The target is a DUF192 domain-containing protein, possibly a single domain of it, from a Candidatus Woesearchaeota archaeon. Its site is a largely hydrophobic surface formed by a short helical stretch and several loops.

Target: MELRCNNRIISDDVKLCNGASKIKGLMFSGKLKDNEGLILSNSSSIHMLFVFQKIDVVWLNKNKIVIDKKEDVKPFSLLIKPKVKADYVIELPPGKAKLFKSGNKVYFR

Starting three-helix minibinder: NLFKDFSKEEKKEFVKSFKPYEKNFVPILKKLLKREIEKVKKGERTKEELIEIMEFLIDFHKDFEELKKEVESQ

The two are predicted to dock like this:
């Protein structure tokens, strides 16, 4: 699916994770391609246990508005939390979170 | 349980993917926890966050050992 923000396609091969895929996430996975990413629904805190790559993270509220972001989250980081509880977590290749600002509306389907 | 929503195939695949790292799991956790404790001492991590991390690791270990038993019994 496409991930859009600021009238731009940020990534065109993004997966939405709801169940088992949320726990596994990027564990044991190869490096995300520039056009790839994950969206974790009903999620706020994340872990990087056995995630072997750096990622960028963007947090959204229930209305899909950007409320926080973090660049260059390191492999094996045990707890990464937004400043305010989120409803969606977007995991992206390094360099992508700079394309989002607090208050931006995000679109994916 | 962390793995409750996994299918039978997802459970088998996860246990298989983890196998190469089993010997290093405890050493890796010790290194990571030591690092987190140092962050708390420096004020870079709260005590409440460290508790959350410890609870996650305890649950992960317990649930993963149960998962291994389930997969091995099939």
């Amino acid at each position: 699916m496409e991930l859009r923000c600021n009238n731009r396609i940020i990534s065109d091969d993004v997966k939405l994770c709801n169940g088992a895929s949320k726990i596994k996430g990027l564990m044991f996975s190869g490096k995300l391609k520039d056009n790839e990413g994950l969206i974790l629904s009903n999620s706020s805190s994340i872990h990087m246990l056995f995630v072997f790559q750096k990622i960028d993270v963007v947090w959204l509220n229930k209305n899909k508005i950007v409320i926080d972001k973090k660049e260059d989250v390191k492999p094996f980081s045990l707890l990464i939390k937004p400043k305010v509880k989120a409803d969606y977590v977007i995991e992206l290749p390094p360099g992508k979170a700079k394309l989002f600002k607090s208050g931006n509306k995000v679109y994916f389907r | 349980n962390l793995f409750k929503d996994f299918s039978k195939e997802e459970k088998k695949e996860f246990v298989k993917s983890f196998k190469p790292y089993e010997k290093n799991f405890v050493p890796i956790l010790k290194k990571l926890l030591k690092r987190e404790i140092e962050k708390v001492k420096k004020g870079e991590r709260t005590k409440e966050e460290l508790i959350e991390i410890m609870e996650f690791l305890i649950d992960f270990h317990k649930d993963f050992e149960e998962l291994k038993k389930e997969v091995e019994s099939q």

Nothing here is measured: structures and outcomes alike are computed predictions. Each design modifies the best so far, called the reference.

We begin with Tyr21Phe + Arg35Ala + Glu52Leu + Leu57His. Binder Tyr21 lies against target Phe28, Phe50 and Phe52, Arg35 hydrogen-bonds to the target backbone at Phe76, Glu52 pairs with target Lys81, and Leu57 grazes target Leu49 and Leu78. The variant is predicted to bind far less tightly, with no reliable placement. Losing the salt bridge while putting histidine near leucines may contribute.

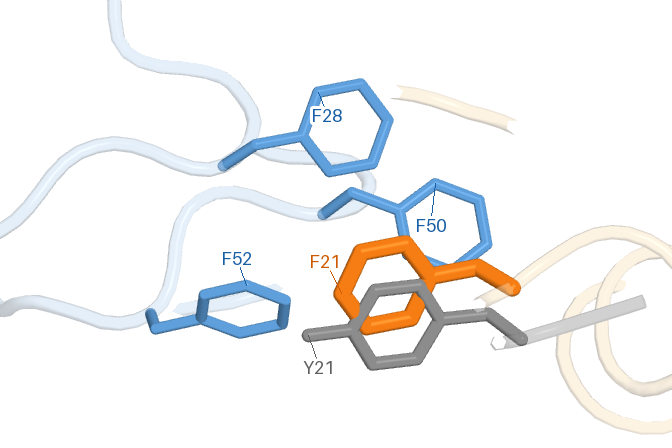
Tyr21Phe beside target Phe28, Phe50 and Phe52, with the old side chain gray, the new orange and target residues blue. Only one of the repeated predictions is pictured each time, with dashes for its possible hydrogen bonds; the description keeps to bonds found in a majority of the models.

Ile28Val + Arg45Met + Glu52Tyr + Ile53Phe alters the binder's contacts with target Phe50 and Phe76 (Ile28), the Leu79 backbone (Arg45), Lys81 (Glu52), and Leu78 and Leu79 (Ile53). The modelled hold loosens greatly, and no convincing complex emerges. Two new rings may crowd the target's leucines.

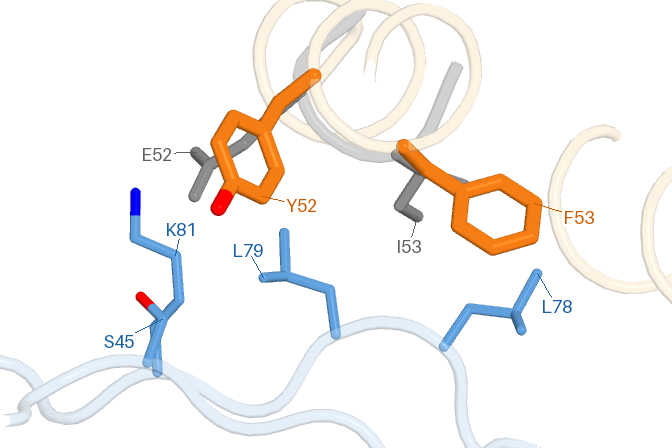
Ile53Phe and Glu52Tyr, overlaid on the earlier pose, near target Leu78, Leu79 and Lys81.

Glu49Leu + Phe60Ser changes helix 3, where Glu49 touches target Leu79 and Phe60 target Met27. The predicted interaction weakens sharply, leaving the pose uncertain. Serine presumably cannot supply the ring's hydrophobic surface.

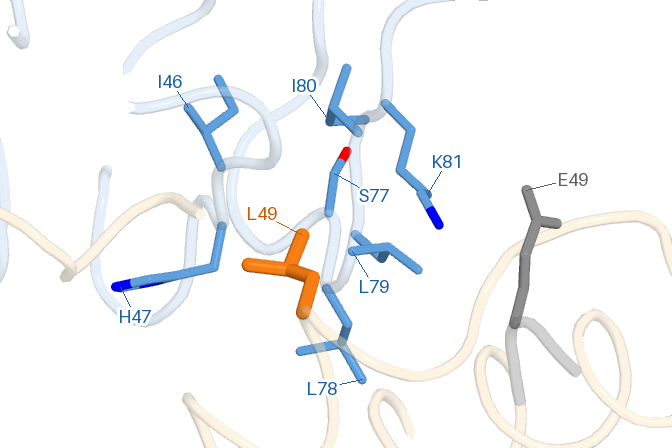
Glu49Leu, overlaid on the earlier pose, near target Leu78, Leu79 and Lys81.

In Phe14Trp + Phe25His, the original rings meet target Lys24, Met27 and Phe28 from helix 1, and target Phe50 from helix 2. The binder is expected to hold less firmly. Trp14 exchanges target Lys24 for Ile23, His25 only brushes target Phe50, and binder Phe60 leaves target Met27. Extra bulk or added polarity could be responsible.

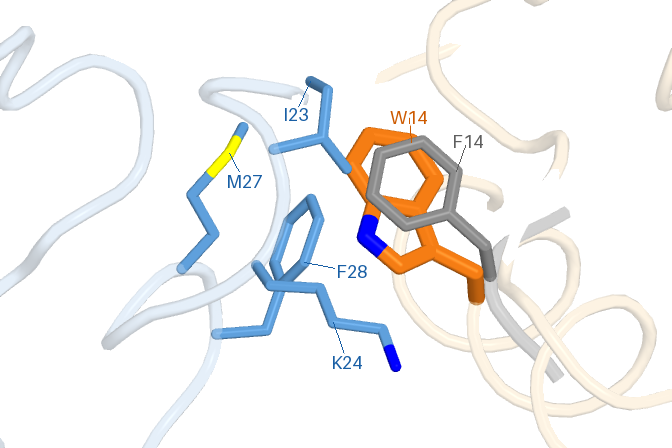
Phe14Trp with target Ile23, Lys24, Met27 and Phe28.

Leu2Met + Phe18Met replaces a loop residue skimming target Ile23 and a helix 1 ring against target Phe28 and Phe50. The computed effect is affinity-enhancing, and this becomes the reference. Both methionines keep those contacts, while binder Phe56 and Phe60 gain target Leu49, and Phe60 also reaches target Phe50. Flexible Met18 may let helix 3 settle closer.

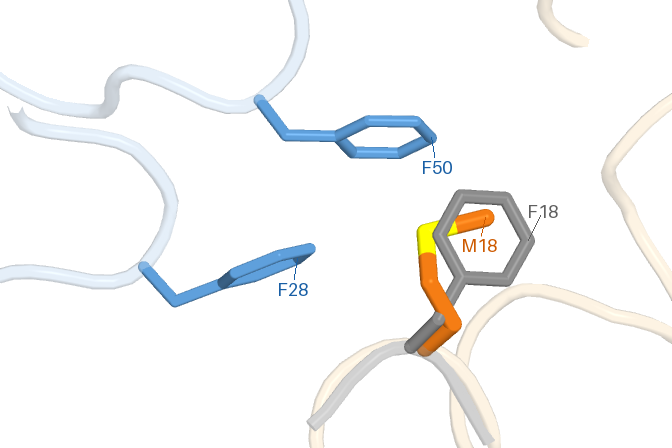
Phe18Met with target Phe28 and Phe50.

Leu32Phe + Arg45Tyr changes a helix 2 leucine resting on target Phe76 and Leu78, and the loop arginine bonded to the target's Leu79 backbone. Predicted binding is much less tight. Phe32 keeps only target Phe76, and Tyr45 scarcely reaches target Leu79. Although binder Glu36 picks up target Leu78, the ring may fit poorly where leucine bridged both neighbours.

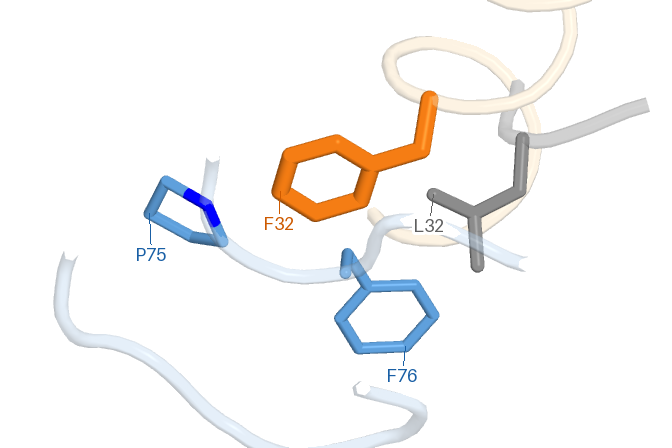
Leu32Phe near target Pro75 and Phe76, with the old binder overlaid on the new pose.

Ile28Met + Glu36Phe involves helix 2 residues that now only graze target Phe50 and Leu78, respectively. The modelled hold slackens drastically, with no dependable pose. Such light contacts do not explain the loss.

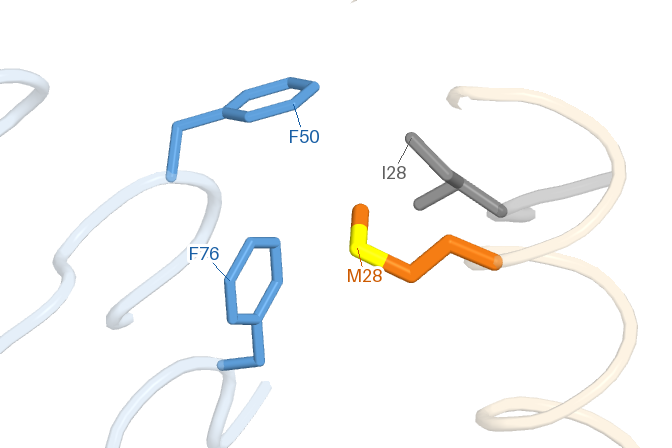
Ile28Met, overlaid on the earlier pose, near target Phe50 and Phe76.

Next is Asp5Ala + Lys8Ser + Ser17Asp + Arg35Gln. Binder Asp5 brushes target Ala20, Lys8 has no stable partner, Ser17 touches target Phe28, and Arg35 bonds to the target's Phe76 backbone. The predicted interaction strengthens, and all four replacements carry forward. Asp17 keeps target Phe28 and, along with binder Glu13, pairs with target Lys24. Ala5 meets target Gly19, binder Leu57 settles on target Leu78, and Gln35 disengages. Charge pairing plausibly helps, though no replacement is isolated.

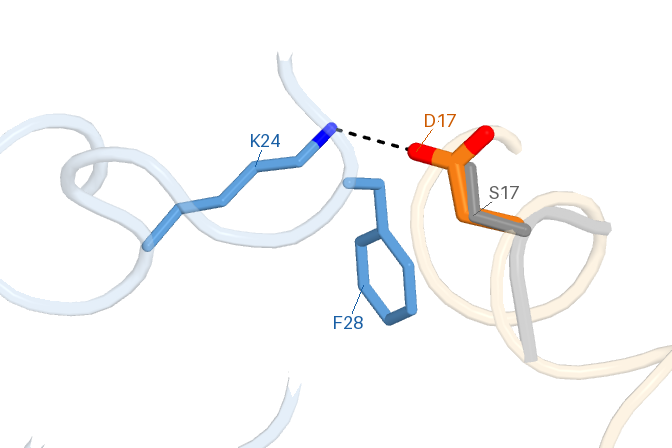
Ser17Asp with target Lys24 and Phe28.

Ala5Lys + Phe14Val + Tyr21Asp + Leu32Ala changes the binder's contact with target Gly19, both its rings on target Phe28, and its leucine on target Phe76 and Leu78. The binder is expected to hold far less firmly and cannot be placed reliably. Stripping away so much hydrophobic surface is the likely cause.

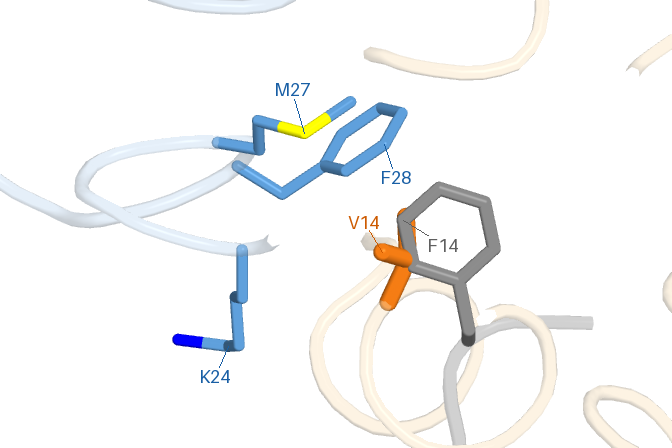
Phe14Val with target Lys24, Met27 and Phe28.

Glu22Asp + Glu48Asp shortens two binder acids with no lasting target contact. The computed effect is roughly affinity-neutral, and the reference stays. Binder Leu29 gains target Leu49, but both aspartates remain unengaged, which probably explains the tolerance.

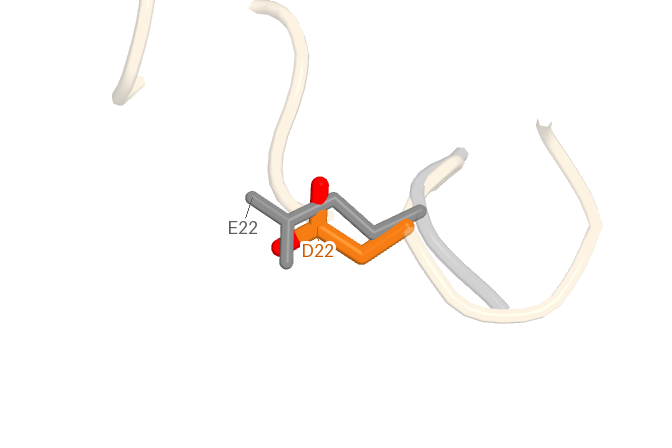
Glu22Asp, with no target residue close enough to draw.

Glu49Asp + Ile53Arg changes helix 3 residues that both touch target Leu79, with Ile53 also on target Leu78. The variant is predicted to bind far less tightly. Asp49 pairs with target Lys81, while binder Glu52 loses that salt bridge. Arg53 still meets both leucines, but its charge probably suits them poorly.

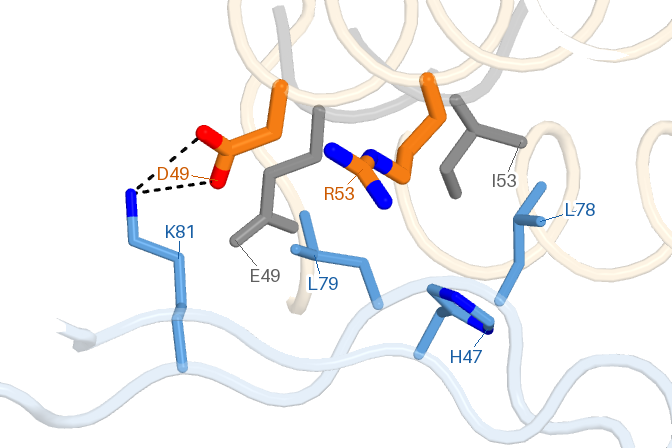
Ile53Arg and Glu49Asp with target His47, Leu78, Leu79 and Lys81.

In Glu36Val + Arg45Val, binder Glu36 starts lightly against target Leu78 and Arg45 bonded to the target's Leu79 backbone. The modelled hold loosens markedly. Val36 still grazes the leucine, Val45 disengages, and binder Phe56 and Phe60 lose target Leu49 and Phe50, respectively. Valine's low helix propensity might matter at position 36, but the contacts leave the cause open.

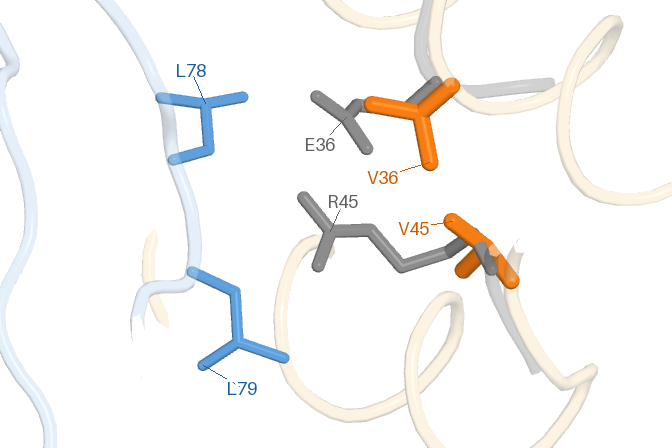
Glu36Val and Arg45Val near target Leu78 and Leu79.

Phe6Tyr + Met18Trp enlarges a loop residue on target Ala20 and Ile23 and the methionine on target Phe28 and Phe50. The predicted interaction weakens greatly. Tyr6 trades its packing for a hydrogen bond to the target's Lys24 backbone. Trp18 keeps its partners, but helix 3 loses contacts with target Leu49 and Leu78, suggesting that the larger ring props it away.

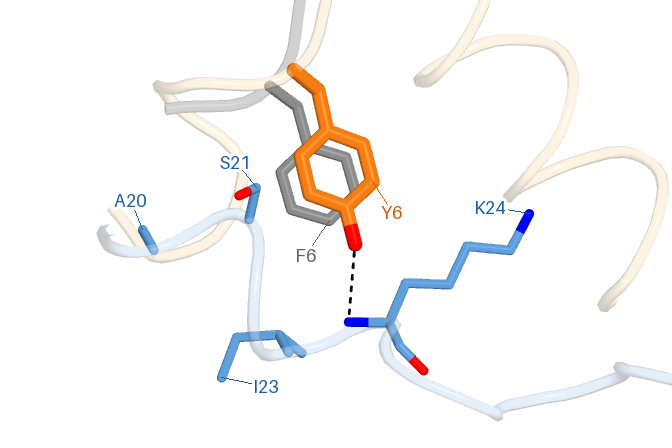
Phe6Tyr with target Ala20, Ser21, Ile23 and Lys24.

Phe6Ile + Asp17Phe replaces that same loop ring and the binder aspartate paired with target Lys24. The binder is expected to hold much less firmly, and its position is unresolved. Phenylalanine cannot form the salt bridge, and isoleucine may cover target Ala20 and Ile23 less well.

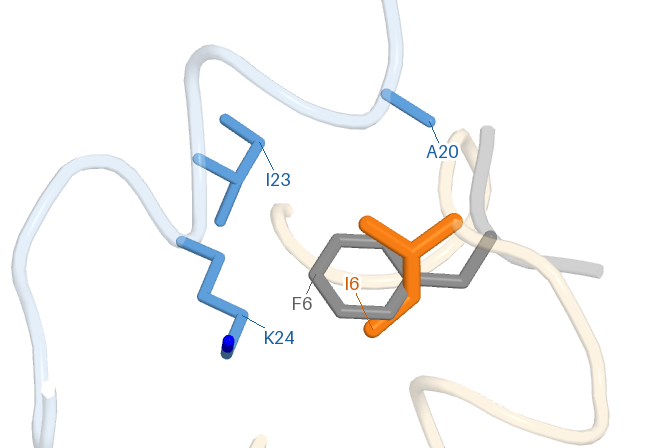
Phe6Ile with target Ala20, Ile23 and Lys24.

Phe25Leu + Arg45Ile changes the helix 2 ring on target Phe50 and the arginine bonded to the target's Leu79 backbone. The computed effect is affinity-enhancing, making this the reference. Leu25 keeps target Phe50, while Ile45 has no steady partner, so that hydrogen bond is dispensable here. Leucine may fit better, though the contacts do not account for the gain.

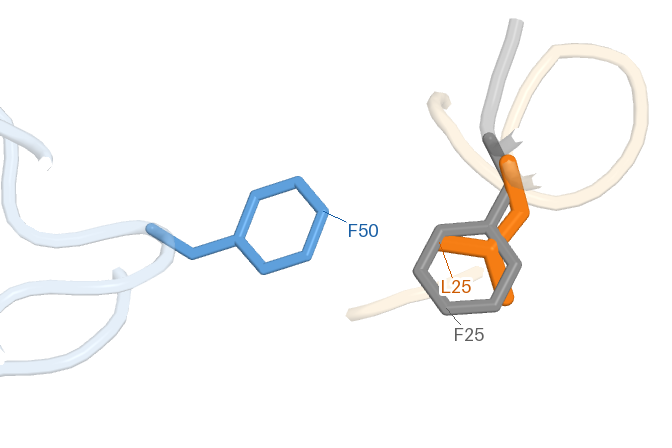
Phe25Leu with target Phe50.

In Glu13Ser + Leu25Pro + Glu36Gln + Ile53Val, binder Glu13 initially brushes target Lys24, Leu25 covers target Phe50, and Glu36 and Ile53 rest on target Leu78. Predicted binding is far less tight. Gln36 and Val53 keep their partners, but Ser13 and Pro25 lose theirs, and binder Asp17 parts from target Lys24. Proline may distort helix 2.

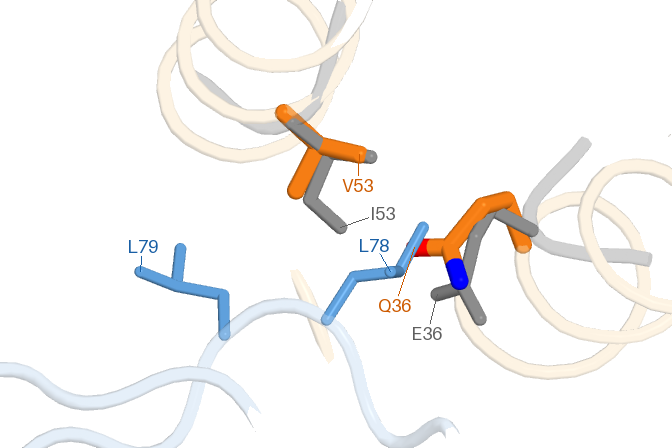
Ile53Val and Glu36Gln with target Leu78 and Leu79.

Glu36Tyr + Leu57Trp replaces two binder residues lying against target Leu78. The modelled hold loosens severely, without a trustworthy pose. Two large rings probably overfill the space around that leucine.

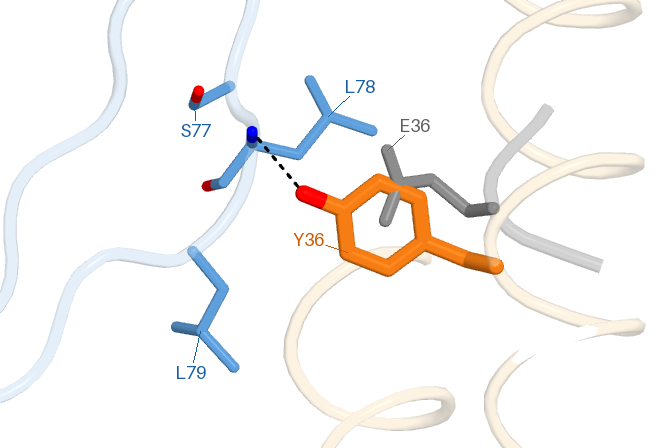
Glu36Tyr near target Ser77, Leu78 and Leu79.

Glu49Asp + Lys62Ser changes the binder acid on target Leu79 and a helix 3 lysine with no steady target contact. The predicted interaction is essentially unaltered, so the reference stays. Asp49 keeps target Leu79 and pairs with target Lys81, while Ser62 remains unengaged. This tolerance points to Ile53Arg as the trouble in the earlier pairing with Glu49Asp.

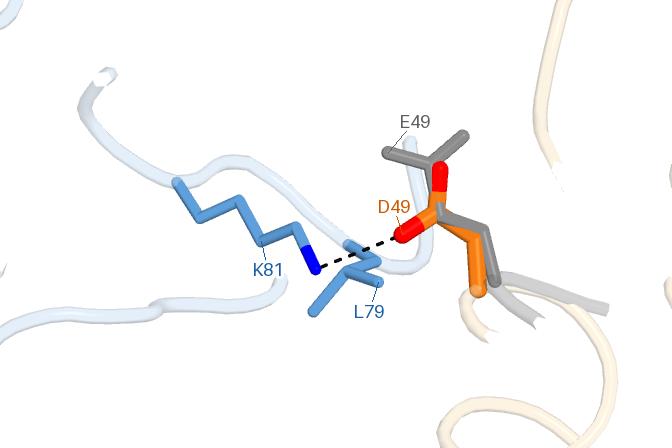
Glu49Asp with target Leu79 and Lys81.

The best design carries Leu2Met + Asp5Ala + Lys8Ser + Ser17Asp + Phe18Met + Phe25Leu + Arg35Gln + Arg45Ile. It has a confidently modelled interface and is predicted to bind far better than the start.

Its sequence: NMFKAFSSEEKKEFVKDMKPYEKNLVPILKKLLKQEIEKVKKGEITKEELIEIMEFLIDFHKDFEELKKEVESQ

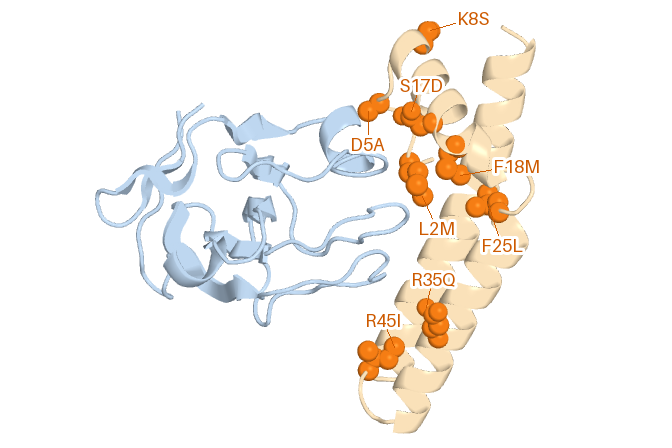
The final complex, target pale blue and binder pale orange, with side chains that differ from the start as orange spheres.

The predictions favor broad hydrophobic coverage of this target. Binder Phe6 covers target Ala20 and Ile23, while Phe14 and Tyr21, with the slimmer Met18 and Leu25, cover the patch around target Phe28 and Phe50. Binder Phe56 and Phe60 extend the packing over target His47, Leu49 and Met27. The target's Leu78 and Leu79 appear to want aliphatic partners, namely Leu32, Ile53 and Leu57, with Glu36 and an acid at binder position 49 alongside. Acids at binder positions 17 and 52 complement target Lys24 and Lys81, whereas the backbone hydrogen bonds from the original arginines can be given up.

With the caution that replacements always came in groups, the predictions argue against tryptophan in the packed interface, new rings around target Leu78, charge at binder position 53, proline in helix 2, and shrinking the binder's rings at positions 6, 14, 21 and 60.